Client: What surface of the target does the binder cover?

Consultant: A mostly helical patch of MmcQ from Pseudomonadota, where leucines and alanines are bordered by acidic side chains. Every verdict on binding here, like every structure, comes from computation rather than experiment.

Client: The target sequence is MDRQTLLDYVARRYLTVPEYPWRKHPDYAVLRHRGSGKWYAVLMDVSAAKLGLAGSANVPLANIKAAPDLVQLLRVQTGFLPAYHMNKTHWLSVRLDGSADAETVKALLDGSFALTQAV

The starting minibinder, our first parent, is SIRALRYYKAKADNLAARIIVVKHVLARTTSKKNKKKIRKFLRNLQRQHNYWFKLFKEMRAILAQ

Predicted structure:
């Protein structure tokens, strides 16, 4: 899964228009519900060192909200990490460098969207 | 009530999405031991989904009358 494929998916499926609220990080994006404004994903670009990974390269990430049982299952799967800077019980980081299975990430986004939907 | 219907649907939809994620993880898992653990986890999610989906269907039928 990569950043552009993720953005295309949520635009097509949810009509999400990404927002860029951080001037110092112009490519960081918030994906939110159109009505309620609740966040269901955050896109970032984070140095490997800050993630406890080897090297100095930036790693494209998505933080995605998920049920705690799902977070525990996924955090040990290839391409997934404990949430960067967000609550590690309810959020999960996904590498957008092609290492995470795209169908798993699409389903995870669907889960986050449903979980954050106003009722 | 309409509020109850929406709540049951939201619960069922979240569990349906979680089931799909777990099915993708299961399909990529090669260890027999890990497959068994994930299948058990999946069955538990399916039971929870069936509970909320049944409530949703029953409430929808009541409100359609």

Give me a call on binder mutation V25M: keep, cut, or indifferent?

Consultant: Cut; predicted binding worsens. On the binder's first helix, M25 meets target L73 and Q77 just as valine does, but binder V22 loses L73. The longer, flexible chain may disturb the neighbouring fit.

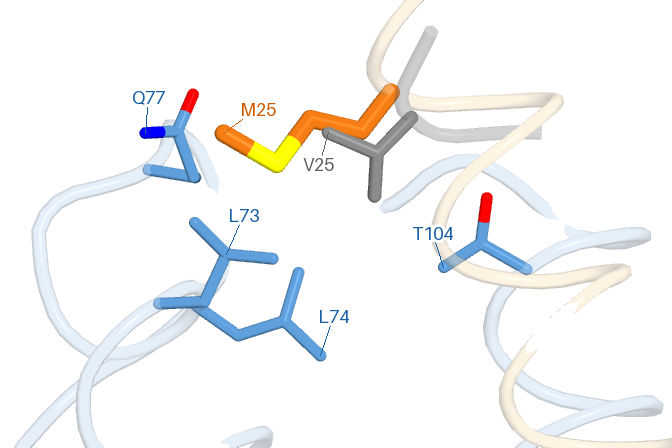
V25M beside target L73, L74, Q77 and T104, with the old side chain gray, the new orange and target residues blue. These views use one predicted model apiece and draw its polar contacts as dashes; some don't hold up in repeat predictions, and the text doesn't count them.

Client: Is V21I predicted to strengthen the binder's hold?

Consultant: Yes, in the prediction, so it becomes the parent. Isoleucine keeps valine's contacts with target L70, L74, A107 and L108 and adds T104. The extra carbon probably fills this hydrophobic pocket better, although binder H24 and R28 pack less against target T104 and D101.

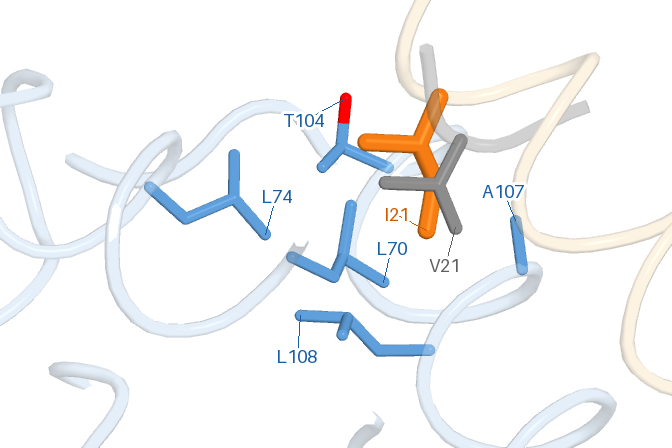
V21I among target L70, L74, T104, A107 and L108.

Client: Relative to the parent, would A17L be expected to raise or lower binding?

Consultant: Lower it sharply, the prediction says. Leucine still lies against target D110, but binder N14 loses its hydrogen bond to the target's G111 backbone, and binder I21 loses T104. The bulk seems to wedge the helix away.

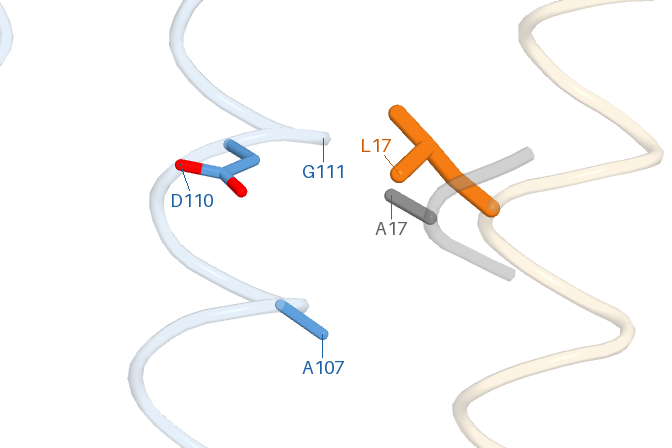
A17L near target A107, D110 and G111.

Client: Any predicted binding penalty from A17E with R18L?

Consultant: Yes, a large one, with no reliable placement of the binder. In the parent, A17 touches target D110, while R18 rests against A67 and L70 and forms a salt bridge with D69. Putting acid beside acid and removing that bridge could both hurt.

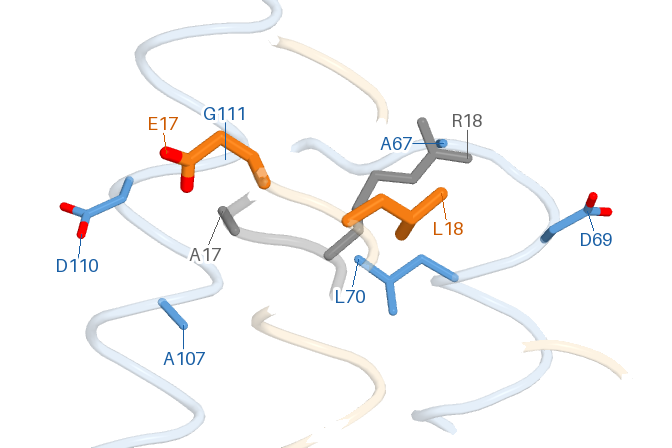
A17E and R18L with target A67, D69, L70, A107, D110 and G111.

Client: R3K plus R28W: good idea or bad?

Consultant: Bad idea; modelled binding drops steeply. K3 gives up arginine's faint contact with target V119. W28 presses against target D101 but cannot complement its charge, and binder Y7, N14 and A17 lose contacts. The ring may shift the helix, though neither mutation is isolated.

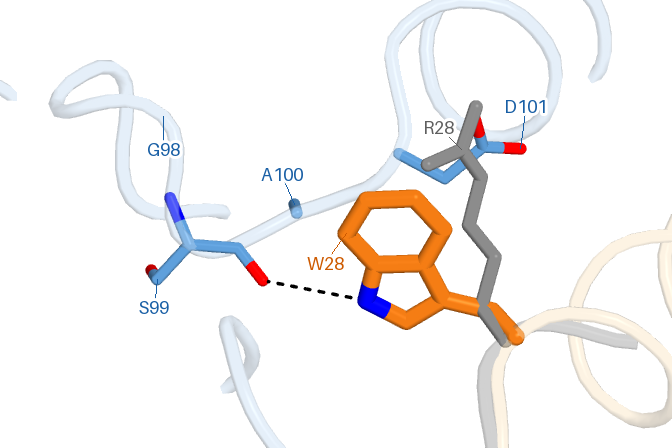
R28W near target G98, S99, A100 and D101, with the old binder laid onto the new pose.

Client: Is the R3K, V25K variant expected to keep, gain or lose binding?

Consultant: Likely to lose it. K3 again has no stable partner. K25 retains target L73 and hydrogen-bonds to Q77, but binder R18 loses L70 and Y7 loses V119. As with methionine, a long chain may fit poorly at 25, though R3K could contribute.

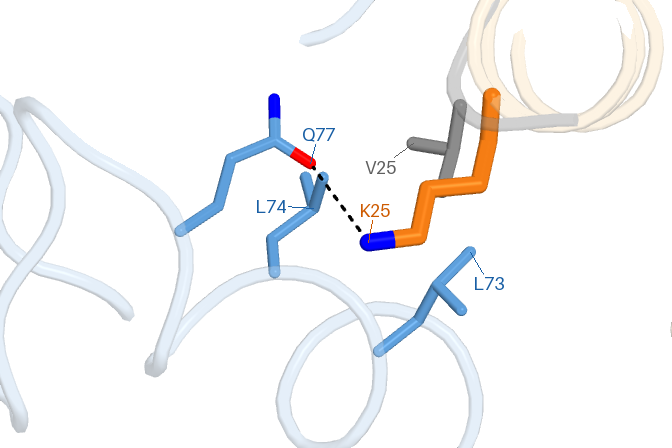
V25K beside target L73, L74 and Q77.

Client: Keep or cut R3W?

Consultant: Indifferent; predicted binding is about flat, so the parent stays. Arginine only grazes target V119, and tryptophan finds no lasting contact. Binder Y7 also loses V119, suggesting that this edge contributes little.

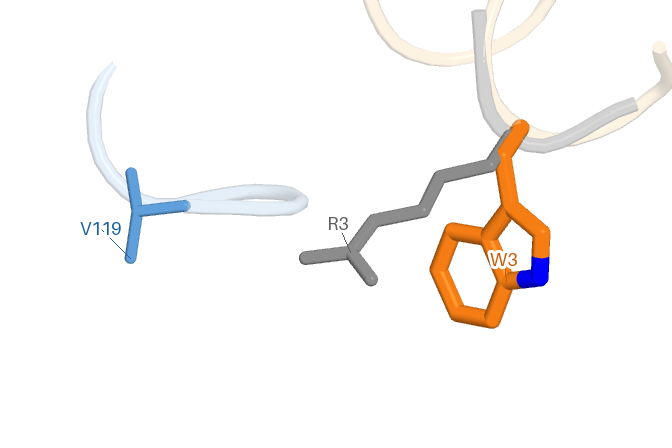
R3W with target V119.

Client: Does I21S tighten the modelled hold?

Consultant: No, computed binding gets weaker. Serine keeps target L70 but loses L74, T104, A107 and L108. A small polar side chain presumably leaves the pocket underfilled, even though binder H24 and R28 recover some packing.

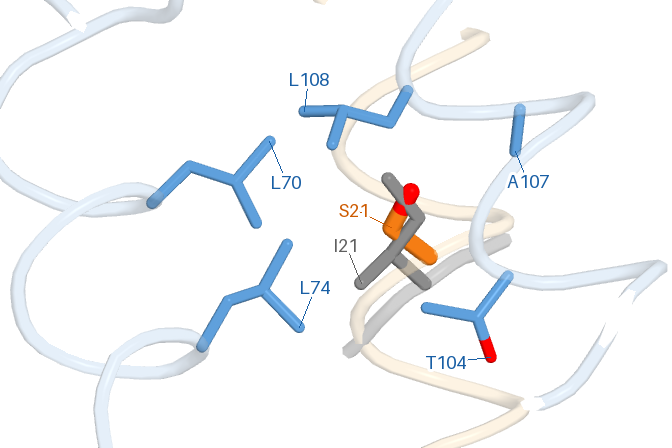
I21S among target L70, L74, T104, A107 and L108.

Client: Would R3F be predicted to raise or lower binding?

Consultant: Neither; it would likely stay about the same. Phenylalanine settles against target V119, which arginine only brushes, while binder R18 loses L70. A new hydrophobic contact at the edge is not necessarily a net gain.

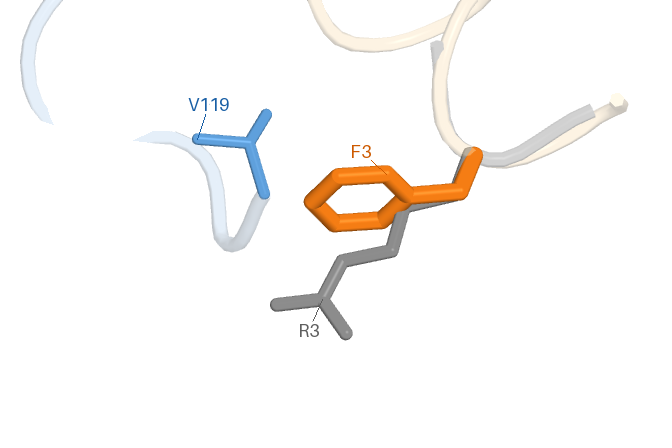
R3F with target V119.

Client: Any penalty from D13G with I21H?

Consultant: Yes, a heavy one is predicted, and the binder's position becomes uncertain. D13 only skims target A114, whereas I21 fills the hydrophobic pocket. Histidine's polar ring may suit that pocket badly, and glycine may loosen the helix; their effects cannot be separated.

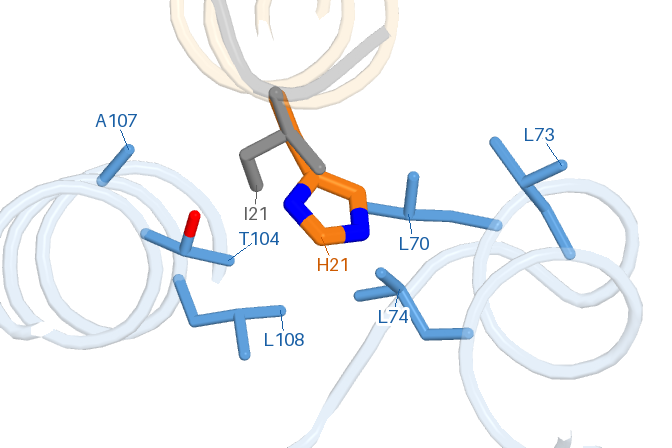
I21H with target L70, L73, L74, T104, A107 and L108, the variant laid onto the earlier design's pose.

Client: R18P with V25T: good idea or bad?

Consultant: Bad idea; expected binding falls a long way. P18 keeps target L70 but loses A67 and the D69 salt bridge, while T25 trades L73 for Q77. Binder Y7, N14 and A17 lose contacts too, perhaps because proline distorts the helix, though threonine may share the blame.

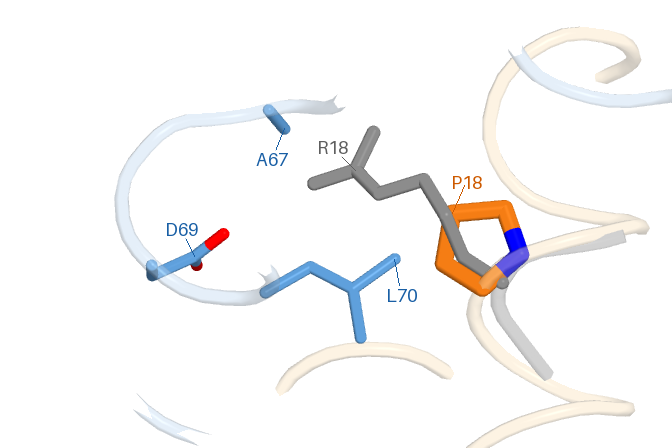
R18P beside target A67, D69 and L70.

Client: Is the I20F, H24R variant expected to keep, gain or lose binding?

Consultant: Likely to gain, and both mutations join I21 in the parent. F20 keeps isoleucine's contact with target A107 and extends to E103. Where H24 only brushes target D101 and T104, R24 forms a salt bridge with D101 and lies against E103. Broader coverage and positive charge on an acidic rim are both plausible reasons, but neither is isolated.

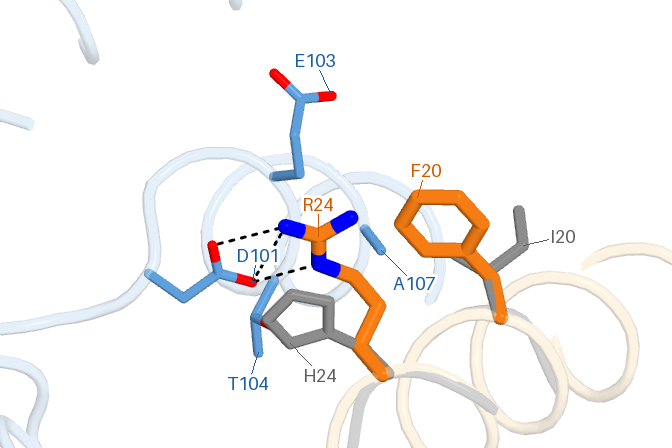
I20F and H24R with target D101, E103, T104 and A107.

Client: Your call on F20H with R24P?

Consultant: Cut; predicted binding is far worse. H20 loses target E103 and hardly reaches A107, and P24 has no stable target contact. In the parent, both R24 and R28 form salt bridges to target D101; these vanish, and R28 instead hydrogen-bonds to Q77. Proline may also bend the helix.

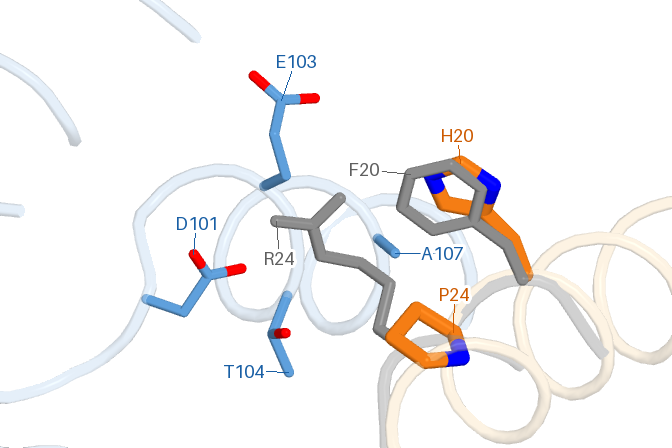
F20H and R24P with target D101, E103, T104 and A107.

Client: Is N34D predicted to strengthen the hold?

Consultant: No, modelled binding stays roughly where it is, as does the parent. This position is on the binder's second helix, and neither side chain makes lasting contact with the target, which probably explains why the added charge matters little.

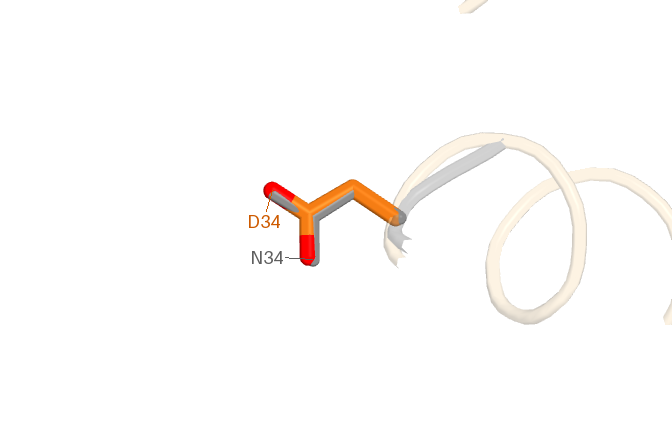
N34D, with no target residue close enough to be drawn.

Client: Would N14P with R28L be expected to raise or lower binding?

Consultant: Lower it greatly, by the prediction. P14 touches target A114 and L115 but gives up the hydrogen bond to G111, and proline tends to disrupt helices. L28 loses the salt bridge to target D101 with no replacement. Either mutation could account for the drop.

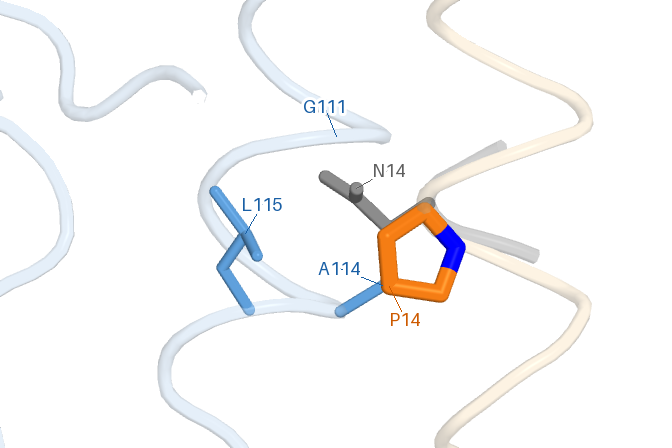
N14P beside target G111, A114 and L115.

Client: Any penalty from A10S with A17K?

Consultant: Yes, a large one in the prediction. S10 loses alanine's contact with target Q117. K17 still touches target D110 but forms no salt bridge, and binder N14 again loses G111. That echoes A17L and suggests crowding, although A10S may add to it.

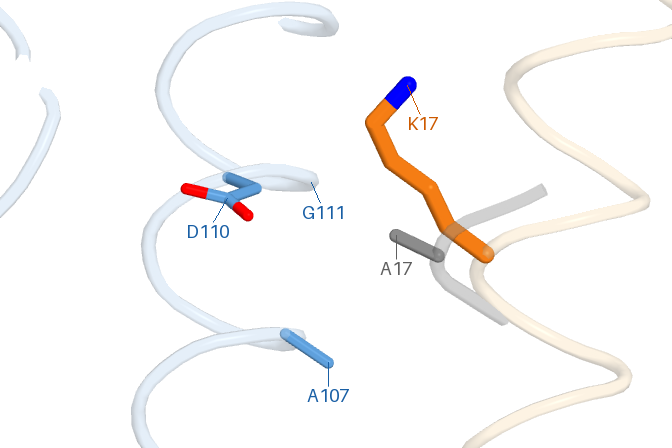
A17K near target A107, D110 and G111.

Client: V25I: good idea or bad?

Consultant: Neither, really; computed binding holds about steady, so V25 stays. Isoleucine keeps target L73 and Q77 and adds L74. Its valine-like branching may explain why it is tolerated, but the contacts do not explain why the extra packing brings no gain.

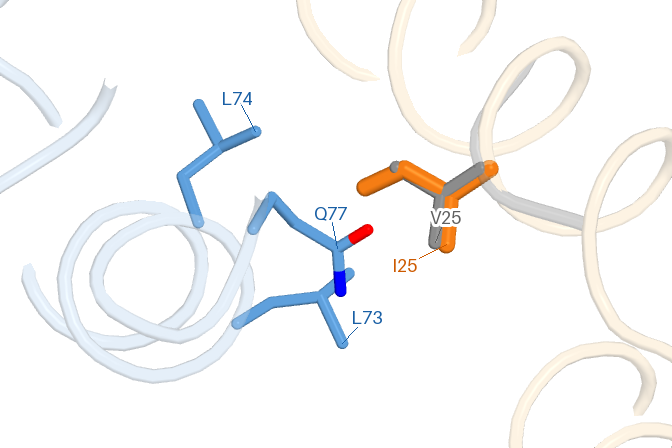
V25I beside target L73, L74 and Q77.

Client: Which design is best overall?

Consultant: The one carrying V21I, I20F and H24R, with a confidently modelled interface and far better predicted binding than the start. Its sequence is SIRALRYYKAKADNLAARIFIVKRVLARTTSKKNKKKIRKFLRNLQRQHNYWFKLFKEMRAILAQ

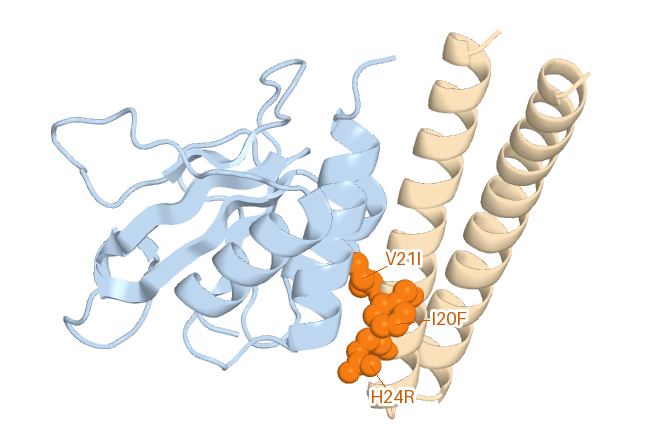
The final complex, with the target pale blue, the binder pale orange and side chains that differ from the start as orange spheres.

Client: What does this target want from a binder?

Consultant: The predictions favor an unbroken helix with a hydrophobic center and polar anchors around it. Binder I21 fills the pocket of target L70, L74, T104, A107 and L108 better than valine or serine. Alongside it, F20 covers target E103 and A107, while V22, F41 and a branched hydrophobic residue at 25 cover L73.

They also favor positive charge facing the acidic rim, with binder R18 at target D69 and R24 and R28 at D101. Binder position 17 appears to need something as small as alanine, letting N14 reach the target's G111 backbone. Positions 3 and 34 show little to gain. Avoid bulk at 17, polar residues at 21, long flexible chains at 25, and prolines in the binding helix, remembering that the evidence against proline comes only from paired mutations.